# Mutating a nanobody against a Lapillicoccus polyketide cyclase

The target was the polyketide cyclase/dehydrase/lipid transport protein from Lapillicoccus.

Target sequence: MRRTIEVAGPAPVGEVWERYAVVSAWRTWSPPIRHVDATAPRIAPGVTGLVRGPAGVLVTFRVDEVDEERRTWAWEVRSGPVAARLEHGVRVAEGDAGSVTTLTVDGPAAVALVYPEVARIALHRLVAA

Starting nanobody, numbered sequentially: QVQLQESGGGLVEAGGSLRLSCLGSGLFSSIYDMGWFRQAPGKEREFVASIDLTRGITNYADSVKGRFTISRDNAKNTVYLQMSSLKPEDTAVYYCAGFRWFEIPVWGQGTQVTVSS

Predicted complex (target, then binder):
Amino acid sequence: MRRTIEVAGPAPVGEVWERYAVVSAWRTWSPPIRHVDATAPRIAPGVTGLVRGPAGVLVTFRVDEVDEERRTWAWEVRSGPVAARLEHGVRVAEGDAGSVTTLTVDGPAAVALVYPEVARIALHRLVAA
Amino acid sequence: QVQLQESGGGLVEAGGSLRLSCLGSGLFSSIYDMGWFRQAPGKEREFVASIDLTRGITNYADSVKGRFTISRDNAKNTVYLQMSSLKPEDTAVYYCAGFRWFEIPVWGQGTQVTVSS
């Protein structure tokens, strides 16, 4: 199942993109992220790693695609038996009043229906001033 | 099982050089990327350098770029970190890590590097 959500906020697209692109910045806007070990400091095709969350939760990942000019990227994530492909983008909001970020979840129906709603909290932080 | 063992750490004066080695054993062919990470007292573990074992693509933290070089010898299941122009802020325990597709990384035991001013 494939599902897309959008979240708007006042942050400029360039700042939001850096928050996505710099791996050490992930925990500043995504509350479940406690620590990340990755094979590069910035996302790029083939970068792999491990996200550590609360209660011992572990998420392994690989970055598939990054387009710095379009400000889009996609990655695959896995936690135990659950896996999904996540696609992200950020664009200028209408009227130049900040940015809109997009998240597409492509995975099992339960993940695609539930995870986007949980992720809205982090995405609101991502686009905040 | 994959096991990693670091060697080559020690005490060195600022401006000096060290070469770290990471020897892999066991099912080493399952490792796609190797990296070096470091942890100073009271700090979180941070990325230093990595190498893709198939294509040889390297990545470096900005703080070490131009001073450290990662390389590999696939025939010996070994990855090296050549450290040059060492600074006191490079003092840390250095860990080798092996990354596998969709599995948690394998870590070595660490080797201490101490750079005196």

Every structure and binding outcome here is an in silico prediction, not a measurement.

## 1. Positions 99, 102 and 105

Mutating the nanobody's phenylalanine 99 to tryptophan, phenylalanine 102 to tyrosine and proline 105 to glycine was predicted to diminish binding sharply. In the starting CDR3 loop, Phe99 lay against target Thr39 and Gly49, Phe102 against Glu76 and Arg78, and Pro105 against Leu50. The variant could not be placed reliably; larger rings or a looser backbone may have spoiled the fit.

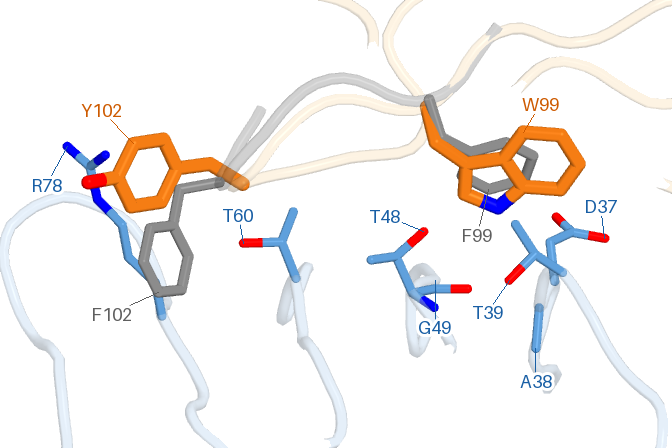
Phe102Tyr and Phe99Trp overlaid on the earlier pose, with old side chains gray, new ones orange and target residues, including Thr39, Gly49 and Arg78, blue. These views use one predicted model apiece and draw its polar contacts as dashes; a bond that most other predictions lack is treated as absent in the text.

## 2. Positions 57 and 101

Changing isoleucine 57 to serine and tryptophan 101 to arginine gave a far better predicted binder, which became the running best. Trp101 had rested on target Arg62, whereas Arg101 formed a salt bridge with Glu76. Position 57, in CDR2, made no lasting contact either way, so the charge pair was the likelier cause, although it was not tested alone.

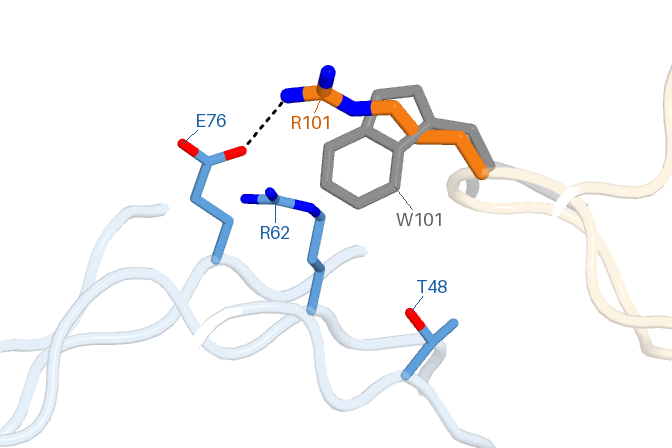
Trp101Arg with target Arg62 and Glu76.

## 3. Positions 99, 102 and 104

With phenylalanine 99 to histidine, phenylalanine 102 to tyrosine and isoleucine 104 to alanine, the nanobody was expected to be a much weaker binder. No dependable pose emerged. Histidine is more polar than the ring that had covered target Thr39, Thr48 and Gly49, and alanine probably could not reach Leu58 as Ile104 had.

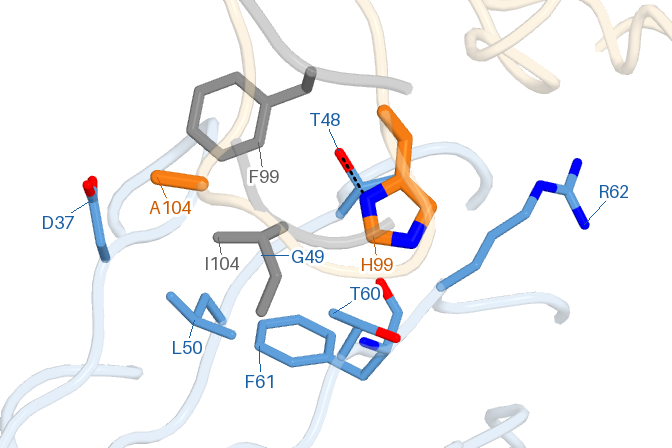
Phe99His and Ile104Ala near target Thr48, Gly49 and Leu50.

## 4. Positions 99, 102 and 104

Phenylalanine 99 to glutamine, phenylalanine 102 to threonine and isoleucine 104 to leucine made a far poorer predicted binder. Its placement was uncertain. Both flat rings that had lain across the target's strands gave way to polar groups, plausibly sacrificing buried nonpolar surface.

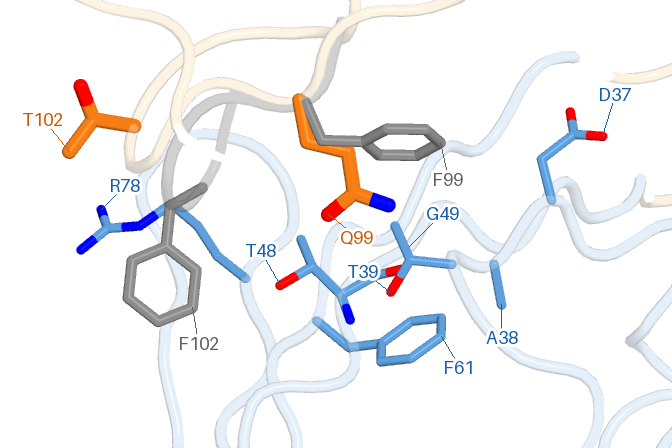
Phe99Gln and Phe102Thr overlaid on the earlier pose near target Thr39, Gly49 and Arg78.

## 5. Positions 50, 59 and 102

Together, serine 50 to arginine, asparagine 59 to histidine and phenylalanine 102 to proline were predicted to diminish binding greatly. In CDR2, Ser50 had hydrogen-bonded to the backbone of target Thr39, and Asn59 had touched Ala40. The variant had no convincing pose. Arginine may have been too long for that close approach, and proline may have distorted CDR3.

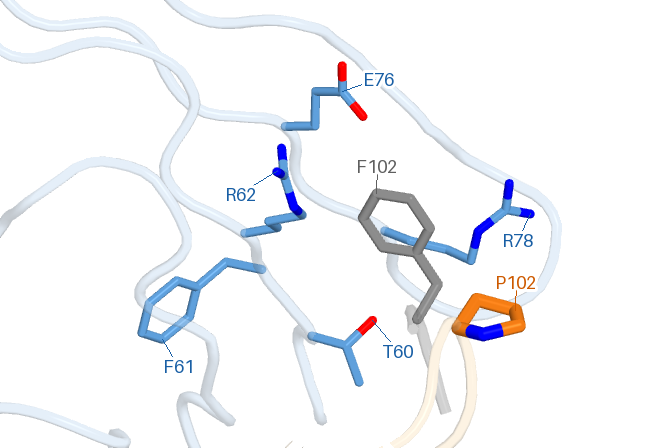
Phe102Pro overlaid on the earlier pose near target Glu76 and Arg78.

## 6. Positions 59, 102 and 103

The variant combining asparagine 59 to valine, phenylalanine 102 to glutamine and glutamate 103 to serine was expected to be a much weaker binder. The nanobody shifted, though Val59 still met target Ala40 and position 103 still grazed Thr60. Gln102 kept Arg78 but lost Glu76, suggesting that an amide covered this patch less well than a ring.

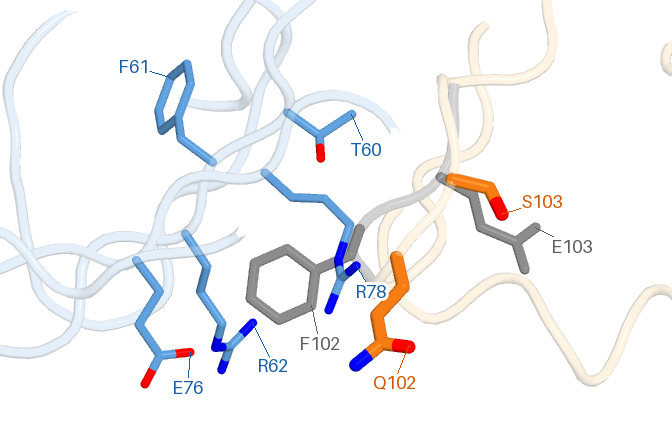
Phe102Gln and Glu103Ser with target Thr60, Glu76 and Arg78.

## 7. Positions 99 and 102

Mutating phenylalanine 99 to histidine and phenylalanine 102 to serine yielded a far poorer predicted binder. It could not be positioned with confidence. Since nothing else changed, at least one of these rings appeared important, whether for packing on the target or for shaping CDR3.

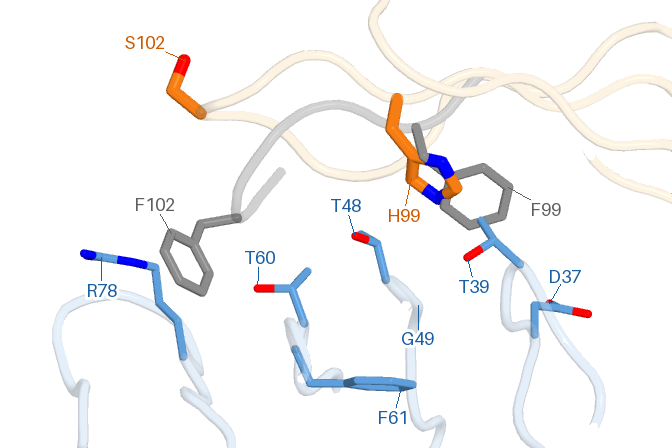
Phe99His and Phe102Ser overlaid on the earlier pose near target Thr39, Gly49 and Arg78.

## 8. Positions 59 and 104

Asparagine 59 to aspartate with isoleucine 104 to leucine was predicted to diminish binding steeply. The nanobody adopted a different pose: position 59 left target Ala40 to brush Arg52, and position 104 left Leu58 to brush Arg78. Both mutations preserved size, so the added charge or altered branching may have mattered, but the contacts did not reveal which.

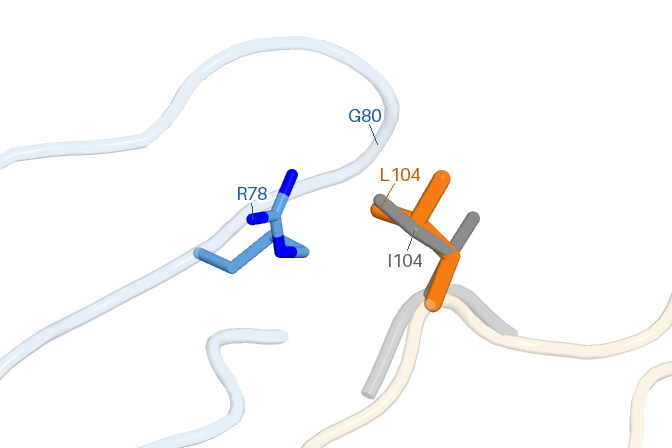
Ile104Leu near target Arg78 and Gly80, with the old binder overlaid on the new pose.

## 9. Positions 50, 101 and 104

After serine 50 to glutamate, arginine 101 to tyrosine and isoleucine 104 to threonine, a much weaker binder was expected. The nanobody docked differently, with Glu50 forming a salt bridge to target Arg125, Tyr101 hydrogen-bonding to the Pro32 backbone and Thr104 meeting Val114. These contacts apparently did not compensate for those lost at Thr39, Glu76 and Leu58.

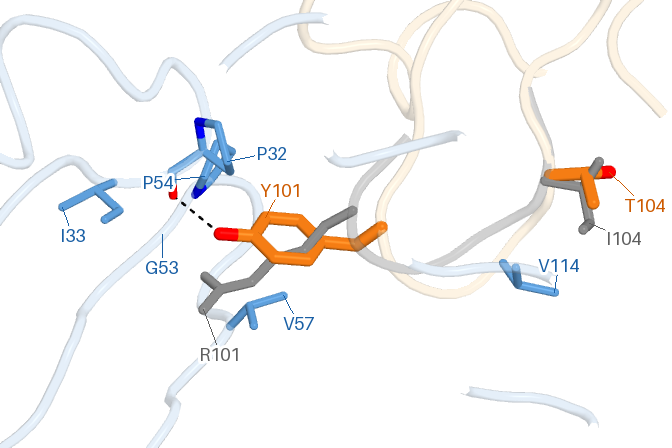
Arg101Tyr and Ile104Thr near target Pro32, Pro54 and Val114, with the old binder overlaid on the new pose.

## 10. Positions 33, 104 and 105

Aspartate 33 to tyrosine, isoleucine 104 to arginine and proline 105 to valine produced a far poorer predicted binder. No trustworthy pose was found. Asp33, in CDR1, had touched target Thr39, while Ile104 and Pro105 had covered Leu58 and Leu50. A charge beside those leucines was a plausible liability, as was tyrosine's bulk.

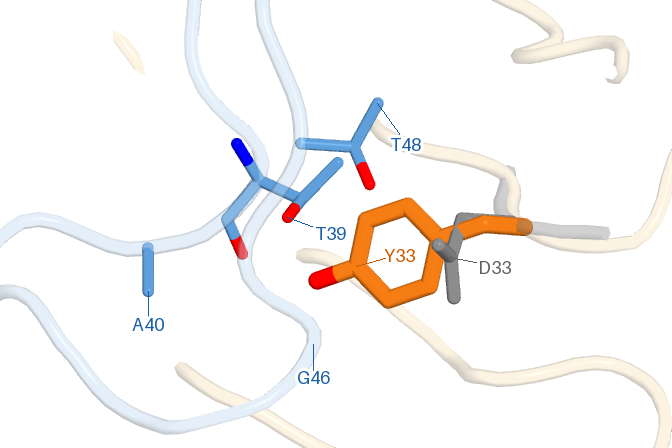
Asp33Tyr overlaid on the earlier pose near target Thr39 and Thr48.

## 11. Positions 34, 52 and 101

Methionine 34 to valine, aspartate 52 to serine and arginine 101 to aspartate were predicted to boost binding, and this variant became the running best, retaining Ser57. Position 101 traded its salt bridge to target Glu76 for one to Arg62, and Phe99 gained contact with Ala38. With both charges nearby, the target evidently offered a partner for either sign. Positions 34 and 52 had no persistent contacts but could have helped indirectly.

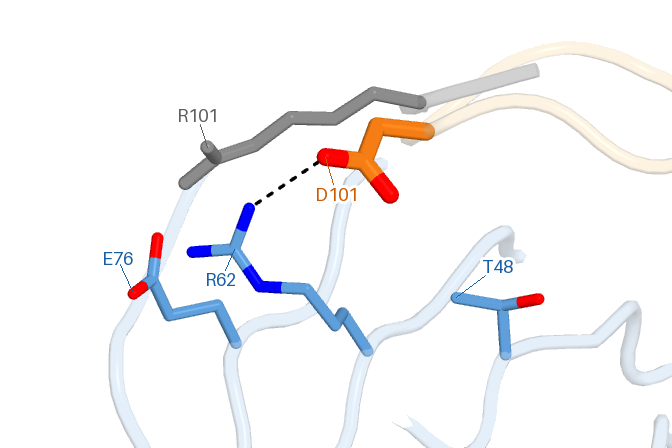
Arg101Asp with target Arg62 and Glu76.

## 12. Positions 99 and 102

Changing phenylalanine 99 to arginine and phenylalanine 102 to methionine was expected to give a much weaker binder. In the running best, Phe99 contacted target Asp37, Ala38, Thr39 and Gly49, and Phe102 contacted Phe61, Arg62, Glu76 and Arg78. In the shifted pose, Arg99 met Thr48 and hydrogen-bonded to the Phe61 backbone, while Met102 moved to Leu58. Nanobody Asp33 also lost Thr39, and Glu44 its hydrogen bond to His35, suggesting that the rings had helped align the wider interface.

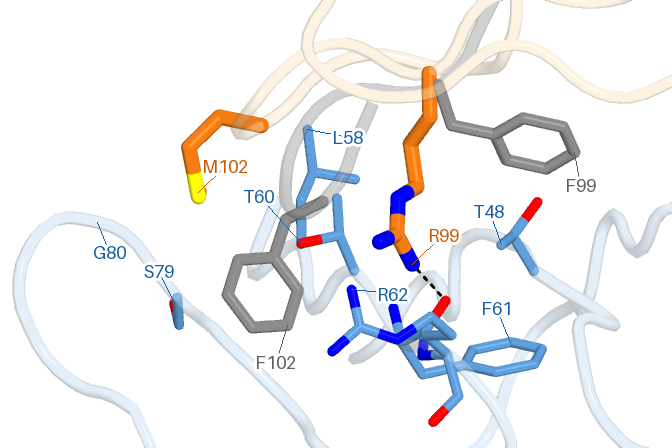
Phe102Met and Phe99Arg near target Thr48, Leu58 and Phe61, with the old binder overlaid on the new pose.

## 13. Positions 33 and 103

Aspartate 33 to histidine and glutamate 103 to serine left predicted binding essentially unchanged, and the running best stood. His33 lay against target Thr39 as aspartate had, and Ser103, like glutamate, only skimmed Thr60. Neither acid had formed a salt bridge with the target, which may explain the tolerance.

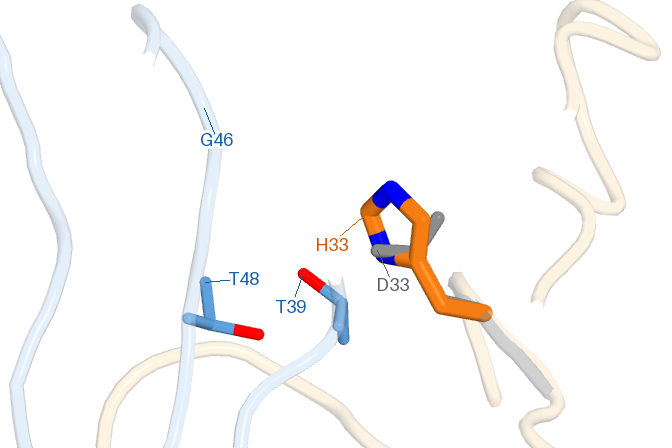
Asp33His with target Thr39 and Thr48.

## 14. Positions 59, 101 and 103

The combination of asparagine 59 to isoleucine, aspartate 101 to tryptophan and glutamate 103 to serine was predicted to diminish binding severely. The pose became unreliable. Ser103 had just been tolerated, so suspicion fell on losing the salt bridge to target Arg62 or placing isoleucine beside Ala40. Tryptophan had been compatible with the starting pose, so its bulk alone was an unlikely explanation.

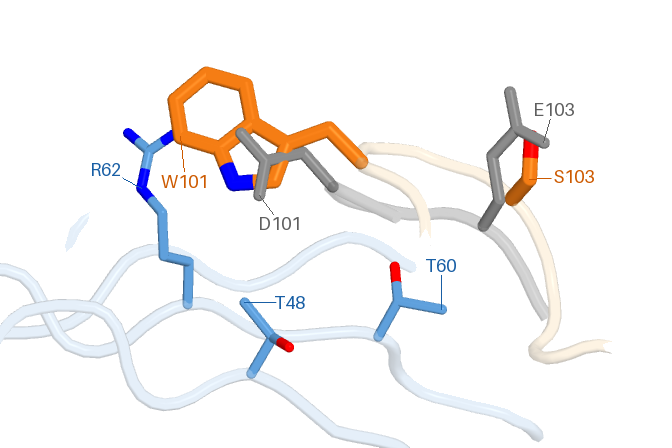
Asp101Trp and Glu103Ser overlaid on the earlier pose near target Thr60 and Arg62.

## 15. Positions 59, 101 and 102

Asparagine 59 to histidine, aspartate 101 to serine and phenylalanine 102 to leucine gave a poorer predicted binder, though not drastically so. His59 kept target Ala40, and Ser101 replaced the Arg62 salt bridge with a hydrogen bond. Leu102 lost Arg62 but held Phe61, Glu76 and Arg78, adding a backbone hydrogen bond to Thr60. Elsewhere some contacts formed and others, including nanobody Ile104 against target Leu50, disappeared. Retaining similar interactions may have limited the cost.

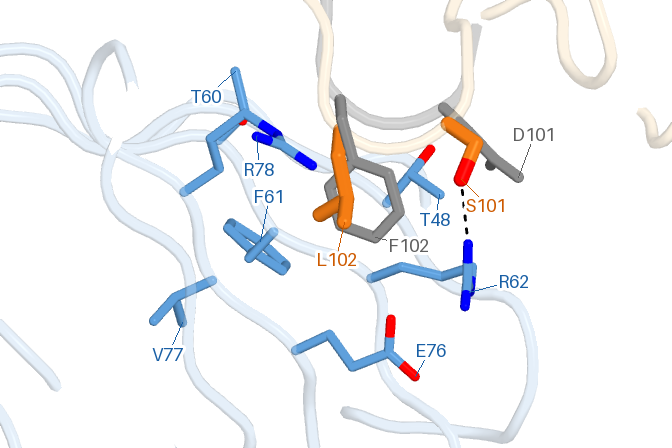
Phe102Leu and Asp101Ser with target Thr60, Arg62, Glu76 and Arg78.

## 16. Positions 99, 102 and 105

With phenylalanine 99 to isoleucine, phenylalanine 102 to glutamine and proline 105 to asparagine, the variant was expected to be a far weaker binder. It had no well-defined placement. Isoleucine kept position 99 nonpolar but lacked a flat face to lay over target Gly49, and asparagine probably suited Leu50 less well than proline.

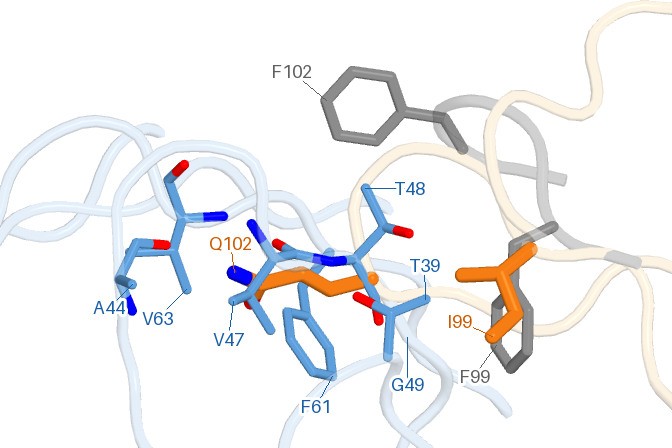
Phe102Gln and Phe99Ile overlaid on the earlier pose near target Thr39, Gly49 and Phe61.

## 17. Positions 99 and 102

Phenylalanine 99 to asparagine with phenylalanine 102 to tryptophan made a much poorer predicted binder. Its pose was unresolved. A larger ring facing target Glu76 and Arg78 either fitted badly or could not offset the loss of the ring over Thr39 and Gly49.

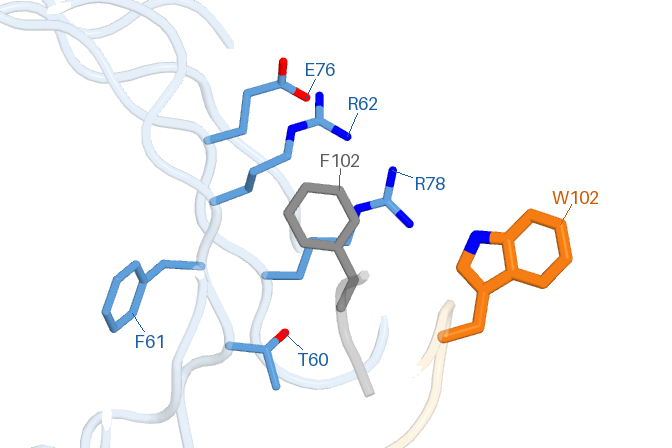
Phe102Trp overlaid on the earlier pose near target Arg62, Glu76 and Arg78.

## What the target wants

Variant 11 was the best overall, a far better predicted binder than the start, with a confidently modelled interface. It carried Val34, Ser52, Ser57 and Asp101.

Final sequence: QVQLQESGGGLVEAGGSLRLSCLGSGLFSSIYDVGWFRQAPGKEREFVASISLTRGSTNYADSVKGRFTISRDNAKNTVYLQMSSLKPEDTAVYYCAGFRDFEIPVWGQGTQVTVSS

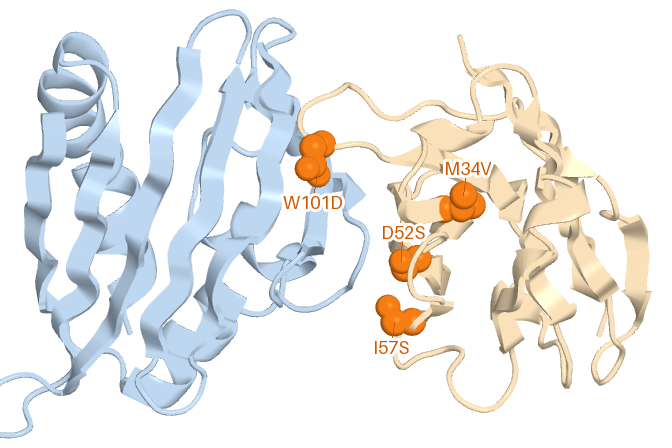
The final complex, with the target pale blue, the nanobody pale orange and side chains differing from the start as orange spheres.

The predictions favored phenylalanine at nanobody positions 99 and 102, lying over target Asp37 to Thr39 and Gly49, and over Phe61, Arg62, Glu76 and Arg78, respectively. Between them, they favored a charge at 101, with aspartate facing Arg62 in the best design. Nonpolar Ile104 and Pro105 suited the target's Leu50 and Leu58, while small, polar Ser50 and neutral Asn59 suited Thr39 and Ala40.

The nanobody framework also carried the interface, though it was never varied. Its Glu44 and Arg45 formed salt bridges with target Arg27 and Asp37, with Arg45 also near the like-charged Arg52. Its Phe37 and Trp107 met target Asp37, and Phe47 covered Thr39 to Pro41.

Positions 33 and 103 tolerated histidine and serine. The predictions argued against replacing the CDR3 phenylalanines, even with other aromatics, putting long charged residues at 50, or making 104 and 105 polar. Because mutations always came in combination, each preference remained an inference.